Exploring an antibody interface with a NIPSNAP domain-containing protein

The target is a NIPSNAP domain-containing protein from a Saprospiraceae bacterium: MYIARDTFHIQFGAFKNVLPGLRAAISQNLFPAAGTKILTDFTGESYRIIIEMQFNTLAEYENMLVNGMKDPAWQAWYEGFKPHVKSSNRELLKLIEM

The starting antibody Fv, with heavy (HC) and light (LC) chains each numbered sequentially: VH: QVQLQQPGTDLVKPGASVKLSCKASGYSITVHLLHWVKQRPGQGLEWIGNIFSGRNNINQNEKFKNKATLTVDKSSSTAYMHLSSLTSEDSAVYYCAILVYVKLYWGQGTTLTVSS VL: DIVMTQSQKFMSTSVGDRVSVTCKASQNIDYALAWYQQKPGQSPKALIYSADDRHSGVPDRFTGSGSGTDFTLTISDVQSEDLTEYFCEQEDYNHLTFGGGTKLEIK

This is the structural model for those sequences.
């Protein structure tokens, strides 16, 4: 089990636009990966939106990257989202099951 | 700028069916969530449902599940709402609206009159 | 289901005044609240999204505020064309829910 974590650093004052943008994306089913979670900072570095997605295999993750970014519906949505983003980074984490 | 074209009026008899249209200018309608909304004279706005044809997804208000059927013709970029078994309570203005990121863009509405 | 309540159906005001239209959600919706203006015989016109963000081309006299369950549309320096109807809407997008509307009338 793998967790893909995308961290978006949001422009100052843009958080109020980003939250409804994420609700619109969920309404359009643009994040179909199982176990998708949307998080913000409680403490630590401010102005972050963190999106975690779960994948059973690395092949599933690679397919999501290749085919997900080609999705015209996602691209149309992302054109409205990206102006509010200062920077982003991605992590792929392996879930340790206990 | 998103533009949605709806016919201005339609007159039908009780018991008949009608197919209302909403055409997007210069856009592929398949990449946006499209809503239908009803407004009776002097009353508020009532959501009928939406369609996202690029994901084969339809959500409808329970009130309208047996009244309205939502479809999209992808080749003409036209959304349709089929209304069945028309009564005088179906006389209303029907709007389509599309979601572009967080903003809804509305058509001008079709005034449907159900009268003998 | 979320219920959007505009407790005042009618409000009296005068040109040049400041007026506030209120909207209450039945549960916390954070900032997911839009405001619309509708003139007779016309389609709804979007004014505010995300509780306080003005749509392009909307005059500065229209201001949205609030979060959670209590929201306000404030119109400063009311103009004669502002004497019409205003709706709030919950921005779920999978299920649009509208307030019952508030008509602004001349005092």
């Amino acid at each position: 089990m793998y967790i893909a974590r995308d961290t978006f650093h949001i422009q100052f004052g843009a958080f109020k636009n980003v939250l409804p943008g994420l609700r619109a994306a969920i309404s359009q089913n643009l994040f179909p990966a199982a176990g998708t979670k949307i998080l913000t900072d409680f403490t630590g570095e401010s102005y972050r939106i963190i999106i975690e997605m779960q994948f059973n295999t690395l092949a599933e993750y690679e397919n999501m990257l290749v085919n997900g970014m080609k999705d015209p519906a996602w691209q149309a949505w992302y054109e409205g989202f990206k102006p509010h983003v200062k920077s982003s980074n991605r992590e792929l984490l392996k879930l340790i099951e206990m | 700028q998103v533009q949605l074209q709806q016919p201005g009026t339609d007159l039908v008899k009780p018991g008949a069916s009608v197919k209302l249209s909403c055409k997007a200018s210069g856009y592929s309608i398949t990449v946006h969530l499209l809503h239908w909304v009803k407004q009776r004279p002097g009353q508020g706005l009532e959501w009928i449902g939406n369609i996202f044809s690029g994901r084969n997804n339809i959500n409808q208000n329970e009130k309208f599940k047996n009244k309205a059927t939502l479809t999209v013709d992808k080749s003409s970029s036209t959304a349709y709402m089929h209304l069945s078994s028309l009564t005088s309570e179906d006389s209303a203005v029907y709007y389509c609206a599309i979601l572009v990121y967080v903003k809804l863009y509305w058509g001008q509405g079709t005034t449907l009159t159900v009268s003998s | 289901d979320i219920v959007m309540t505009q407790s005042q159906k009618f409000m009296s005001t005068s040109v040049g005044d400041r007026v506030s239209v209120t909207c209450k959600a039945s549960q916390n919706i954070d900032y997911a609240l839009a405001w619309y203006q509708q003139k007779p015989g016309q389609s709804p016109k979007a004014l505010i999204y995300s509780a306080d963000d003005r749509h392009s081309g909307v005059p500065d006299r229209f201001t949205g505020s609030g979060s959670g369950t209590d929201f306000t549309l404030t119109i400063s320096d009311v103009q004669s064309e502002d004497l019409t109807e205003y709706f709030c809407e919950q921005e779920d997008y999978n299920h649009l829910t509208f307030g019952g509307g508030t008509k602004l009338e001349i005092k």

All structures and binding effects here are computed, and would need experiments to confirm them.

What does HC N57L with LC E91Y do to recognition of the target?

Result: Predicted recognition improves, and this becomes the working design. HC Asn57 only grazed target Ser27, whereas leucine rests against target Gln28, plausibly a better use of that surface. LC Tyr91 brushes target Pro20, as the glutamate did, but leaves Arg23. Nearby, LC Asp53 gains a salt bridge to target Lys16, LC Ser50 moves its hydrogen bond from the Lys16 backbone to Asn17, and HC Leu99 loses its packing with Ala24. Either substitution could be responsible for the gain.

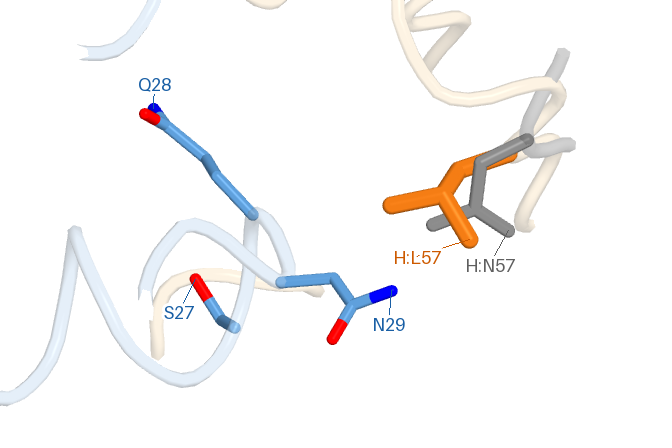
HC N57L beside target Ser27, Gln28 and Asn29, with the old side chain gray, the new one orange and target residues blue. Here and below, any dashes link polar atoms that lie close in one sampled model; the text counts only contacts that most of the models share.

If the binder carried HC V31W/L33V and LC D53G, would binding get stronger?

Result: No, predicted binding stays about the same, so the working design stands. HC Trp31 meets target Pro72 just as valine did, and HC Val33 keeps the contact with Gln28. LC Gly53 gives up the salt bridge to target Lys16, while LC Ser50 gains contact with Asn17. That bridge seems dispensable, perhaps because LC Asp52 also pairs with the lysine.

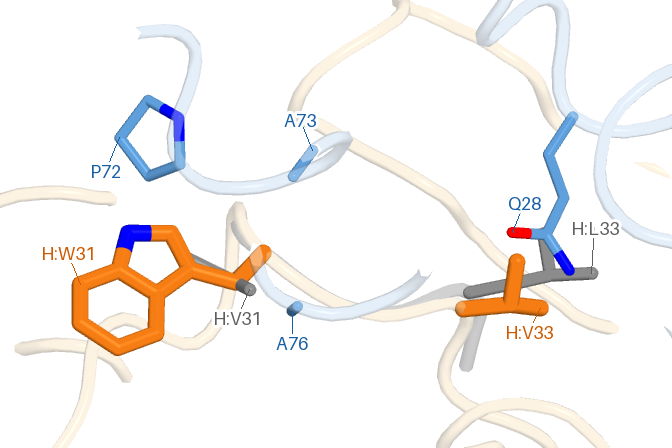
HC V31W/L33V near target Gln28, Pro72, Ala73 and Ala76.

Does HC Y101F with LC Y31H give the target a stronger partner?

Result: No, an equivalent one in the model. HC Phe101 loses the tyrosine's hydrogen bond to the backbone of target Asn17 but still nestles among Gly21, Trp77, Gly80, Phe81 and His84. LC His31 lies against target Lys16, as tyrosine did. The ring at HC 101 appears to matter more than its hydroxyl.

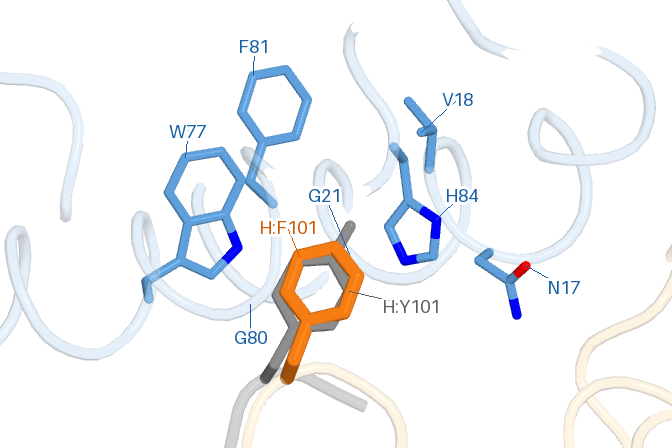
HC Y101F among target Asn17, Gly21, Trp77, Phe81 and His84.

What would you anticipate from HC L33Y/L57I with LC D30E?

Result: Essentially no predicted change. HC Tyr33 adds hydrogen bonds to target Ser27 and its backbone, and both new HC residues keep touching Gln28. The longer LC Glu30 turns a glancing contact with target Arg23 into a salt bridge, and LC Ser50 settles against Lys16. However, HC Arg55 loses its hydrogen bond to the target Asn29 backbone. New polar contacts must repay the cost of displacing water, which may limit their value.

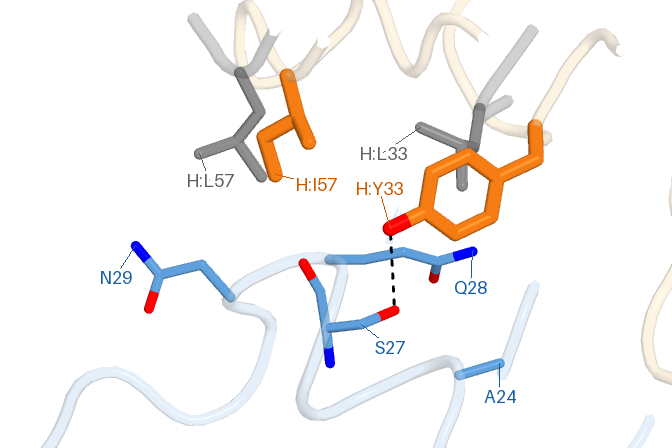
HC L33Y/L57I near target Ala24, Ser27, Gln28 and Asn29.

How does LC D30E/A32S affect recognition?

Result: Predicted recognition looks essentially the same. LC Glu30 again reaches target Arg23 to form a salt bridge. LC Ala32 sat against target Pro20, while the more polar serine only skims Pro20 and Arg23. The two effects may cancel, or both may be small.

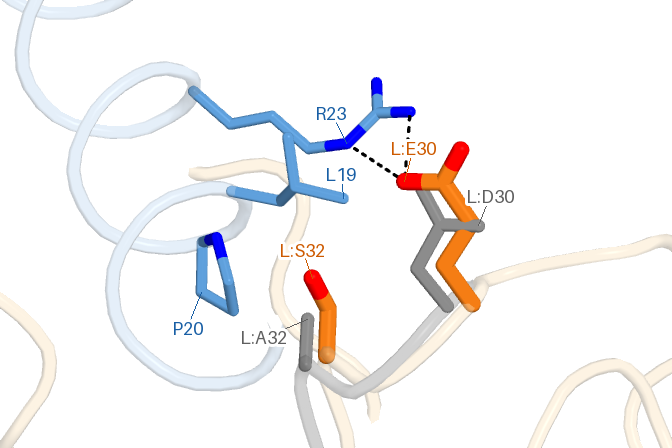
LC D30E/A32S beside target Leu19, Pro20 and Arg23.

Would HC L33T with LC Y31M/N94S strengthen binding?

Result: No, computed binding holds about level. HC Thr33 replaces leucine's packing against target Gln28 with a hydrogen bond, and LC Ser94 drops a faint contact with Ser27. LC Met31 takes over the tyrosine's place against target Lys16, where LC Ser50 gains packing and LC Asp52 loses it. Lysine's long hydrocarbon stem seems content with either a ring or a flexible nonpolar neighbor.

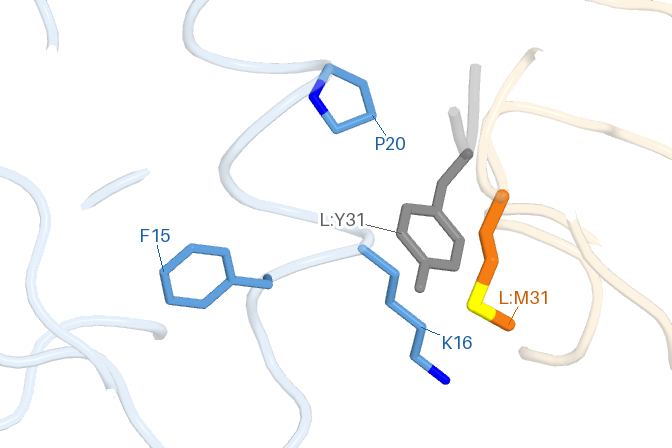
LC Y31M near target Phe15, Lys16 and Pro20.

Is a binder with HC R55M/L57N and LC S50Y a stronger partner?

Result: No, a far weaker one by prediction. The model no longer places the binder reliably, so new contacts cannot be read. HC Arg55 had supplied a salt bridge to target Asp71 and a hydrogen bond to the Asn29 backbone, and methionine's side chain can make neither. HC Leu57 had touched target Gln28, and LC Ser50 had hydrogen-bonded to Asn17, where tyrosine may be too bulky. Since the starting design also had HC Asn57, the other two substitutions are the likelier culprits.

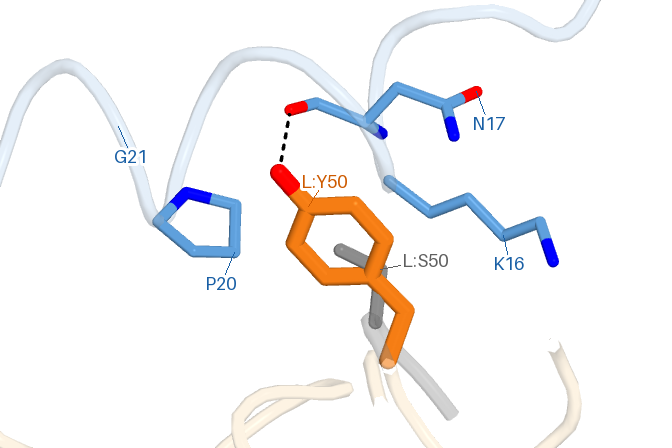
LC S50Y with target Lys16, Asn17, Pro20 and Gly21.

If you tried HC Y101R with LC D52G/Y93W, what would you expect?

Result: A large predicted decline. HC Arg101 touches only target Gly80, abandoning Asn17, Gly21, Trp77, Phe81 and His84, and neighboring HC Val102 comes away from Pro20. LC Gly52 loses both packing and a salt bridge with target Lys16, while LC Trp93 preserves the contact with Arg23. A charged, flexible arginine is probably a poor match for the largely nonpolar site at HC 101, though the lost bridge could contribute.

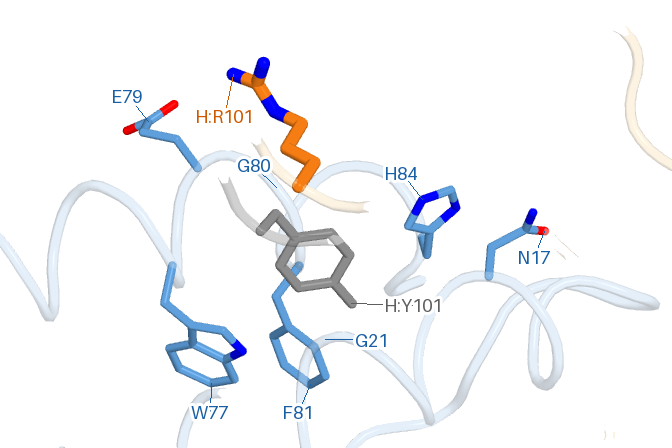
HC Y101R near target Gly21, Trp77, Gly80, Phe81 and His84.

What is the effect of HC G54A with LC A32S/D92Y on recognition?

Result: Predicted recognition improves, and all three substitutions enter the working design. LC Asp92 had no lasting contact, but tyrosine lies against target Arg23, and aromatic rings often suit arginine's flat, charged end. HC Ala54 newly grazes target Ala73 as HC Phe52 loses that contact. LC Ser32 again loosens the contact with target Pro20 and skims Arg23. It brought no gain alongside LC D30E, so LC Tyr92 is an appealing explanation, but it was never tested alone.

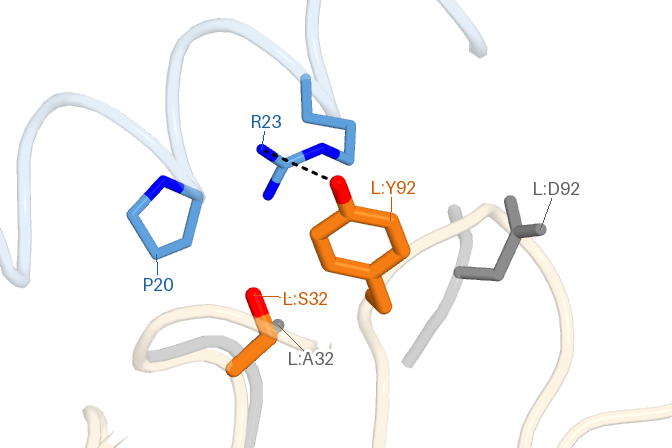
LC A32S/D92Y beside target Pro20 and Arg23.

Would binding get stronger with HC L33P and LC D30E?

Result: No, it is expected to stay about the same. HC Pro33 sits closer against target Gln28 than leucine now does, and HC Phe52 regains Ala73. LC Asp30 already bridges to target Arg23 in this working design, so glutamate simply reproduces the pairing.

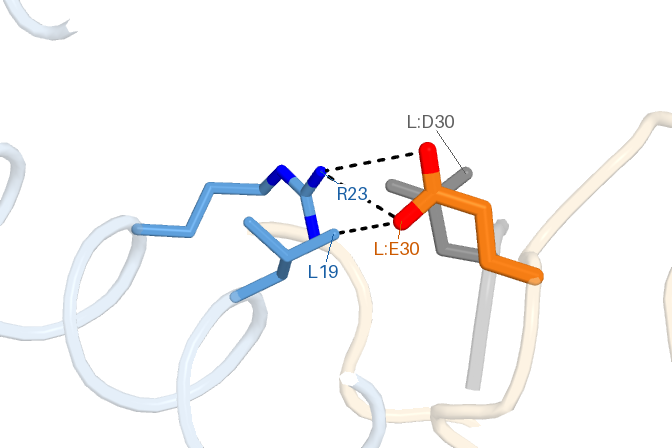
LC D30E near target Leu19 and Arg23.

Does HC L99T with LC D53S make a stronger partner for the target?

Result: No, a comparable one is predicted. HC Thr99 loses leucine's marginal contacts with target Ala24 and Gln28. LC Ser53 only brushes target Lys16 and Asn17, where aspartate made a salt bridge and a hydrogen bond, while LC Asn94 gains a hydrogen bond to Ser27. As with glycine earlier, the charge at LC 53 looks optional.

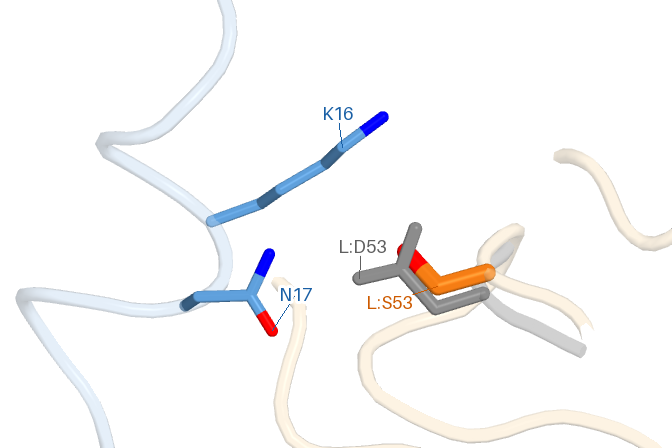
LC D53S beside target Lys16 and Asn17.

What outcome would you anticipate for HC Y101F with LC Y31W?

Result: Essentially no change in computed binding. HC Phe101 retains the tyrosine's packing partners and touches target Asn17 without hydrogen-bonding to it, again suggesting that the ring does the work. LC Trp31 leans on target Lys16 as tyrosine did, with no evident benefit from its extra size.

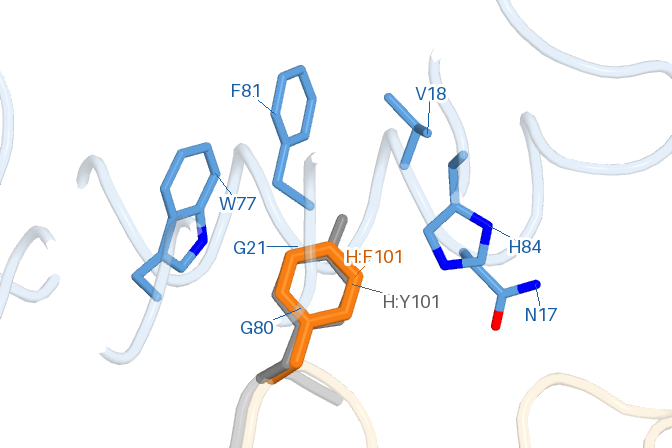
HC Y101F surrounded by target Asn17, Gly21, Trp77, Phe81 and His84.

How well is the target recognized after LC D52N/Y93V?

Result: About as well as before, according to the prediction. LC Asn52 trades the salt bridge to target Lys16 for a hydrogen bond and packing. LC Val93 loses the tyrosine's contact with target Arg23, and LC Asn94 gains a hydrogen bond to Ser27. LC Asp53 and Tyr92 may cover for these losses, since they already engage the same lysine and arginine.

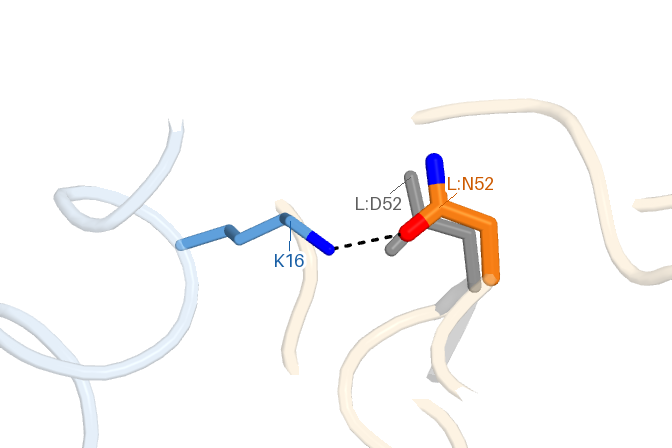
LC D52N next to target Lys16.

If the binder carried HC L33P and LC D30E/N94P, would it bind more tightly?

Result: No, modelled binding is about the same. As before, HC Pro33 rests against target Gln28, LC Glu30 keeps the Arg23 bridge and HC Phe52 recovers Ala73. LC Pro94 inherits asparagine's contact with target Ser27, while HC Tyr101 slips away from His84. These look like small rearrangements with little net effect.

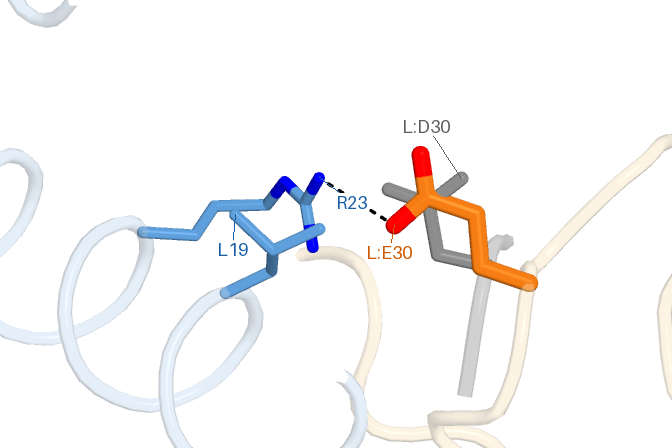
LC D30E with target Leu19 and Arg23.

Would HC H32N with LC N94P offer the target a stronger partner?

Result: No, the predicted partner is equivalent. HC Asn32 only skims target Ala76, like the histidine before it. LC Pro94 again stays against target Ser27, which suggests that this contact needs no polar side chain.

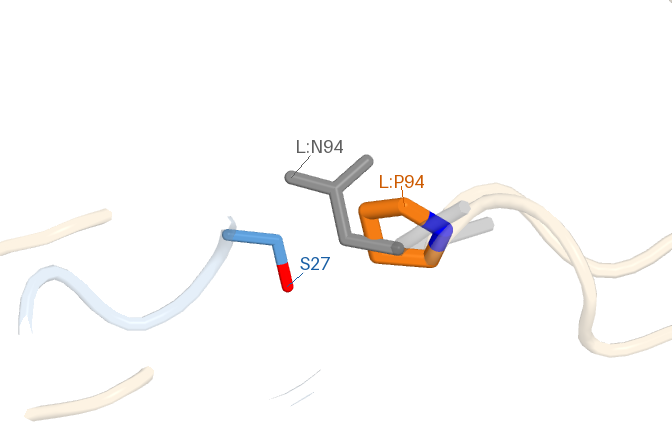
LC N94P beside target Ser27.

What would you expect from LC S32N/S50P/Y93D?

Result: Essentially no predicted change, despite much reshuffling. LC Asn32 makes firmer contact with target Pro20 than serine did. LC Pro50 stays against target Lys16 but loses the hydrogen bond to Asn17, while HC Tyr101 gains one there. Target Arg23 loses its contact with LC 93 and its bridge to LC Asp30, so a new acid nearby does not guarantee a pairing. On the HC, Phe52 gains target Ala73, Val31 loses Ala76 and Tyr101 loses His84. The contacts do not explain why binding holds.

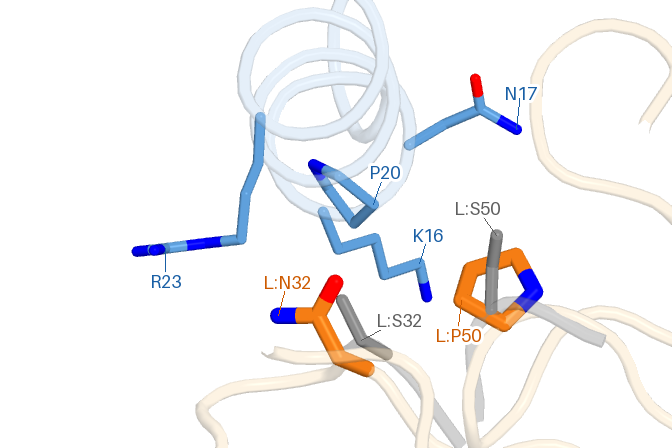
LC S32N/S50P near target Lys16, Asn17, Pro20 and Arg23.

What does HC H32L with LC S50T do to recognition?

Result: Recognition looks essentially unchanged in the model. HC Leu32 remains at the fringe of target Ala76, as histidine was, and HC Val31 loses its contact there. LC Thr50 touches target Asn17 but gives up serine's hydrogen bond and its contact with Lys16. With proline also tolerated, compact size may matter more at LC 50 than hydrogen bonding.

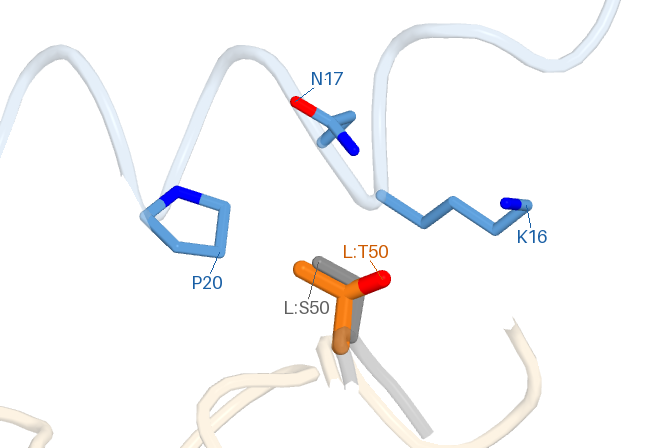
LC S50T near target Lys16, Asn17 and Pro20.

Would HC V31L/L33F/L57Y strengthen binding?

Result: No, it is predicted to weaken instead, and the working design stays. HC Leu31 keeps valine's contacts with target Pro72, Ala73 and Ala76. HC Phe33 presses against target Ser27 and Gln28, where leucine only grazed Gln28, and HC Tyr57 adds a hydrogen bond to Asn29 while still touching it and Gln28. But HC Phe52 loses target Leu30, and HC Arg55 lets go of Asn29, bonding to the Gln28 backbone instead. Three larger side chains together may crowd their neighbors, since bulk at HC 31 or 33 was tolerated in other combinations.

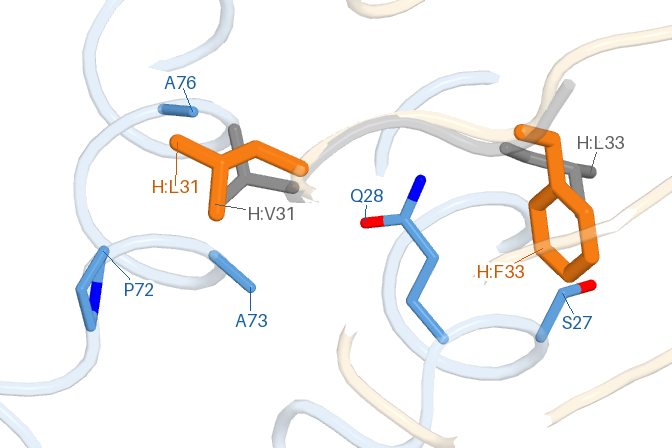
HC V31L/L33F near target Ser27, Gln28, Pro72, Ala73 and Ala76.

The best design carries HC G54A/N57L and LC A32S/E91Y/D92Y. It is predicted to bind far better than the starting antibody, with a well-defined modelled interface.

Its sequence is: VH: QVQLQQPGTDLVKPGASVKLSCKASGYSITVHLLHWVKQRPGQGLEWIGNIFSARNLINQNEKFKNKATLTVDKSSSTAYMHLSSLTSEDSAVYYCAILVYVKLYWGQGTTLTVSS VL: DIVMTQSQKFMSTSVGDRVSVTCKASQNIDYSLAWYQQKPGQSPKALIYSADDRHSGVPDRFTGSGSGTDFTLTISDVQSEDLTEYFCEQYYYNHLTFGGGTKLEIK

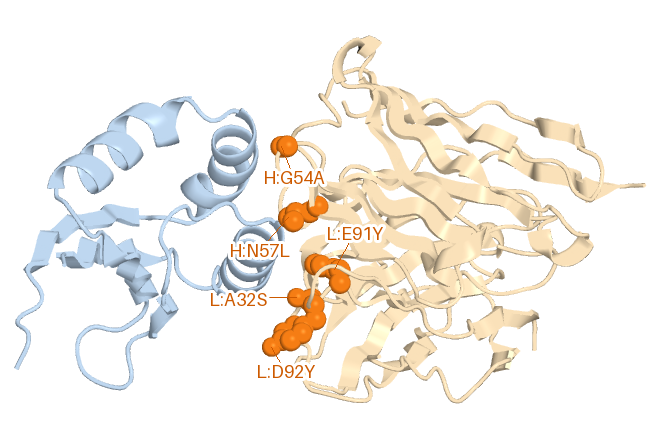
The final complex, with the target pale blue, the binder pale orange and side chains that differ from the start as orange spheres.

So what does this target want? The predictions favor an aromatic ring, tyrosine or phenylalanine, at HC 101 against target Gly21, Trp77, Gly80, Phe81 and His84. They favor keeping HC Arg55 for target Asp71 and Asn29, with leucine or isoleucine at HC 57 beside Gln28. HC Val31 covers target Pro72, Ala73 and Ala76. HC Phe52 meets target Gln28 and Leu30, and HC Val102 meets Pro20, though neither was varied.

On the LC, the favored setting for target Arg23 is Tyr92 with an acid at position 30. Target Lys16 and Asn17 suit a compact residue at LC 50, a ring or methionine at LC 31, and acids at LC 52 and 53, either of which seems replaceable. HC 32 and 33 and LC 93 and 94 look permissive.

The predictions argue against arginine at HC 101, removing HC Arg55, a large ring at LC 50, and enlarging HC 31, 33 and 57 together. Each warning comes from a step with several substitutions, so the blame on any single residue remains an inference.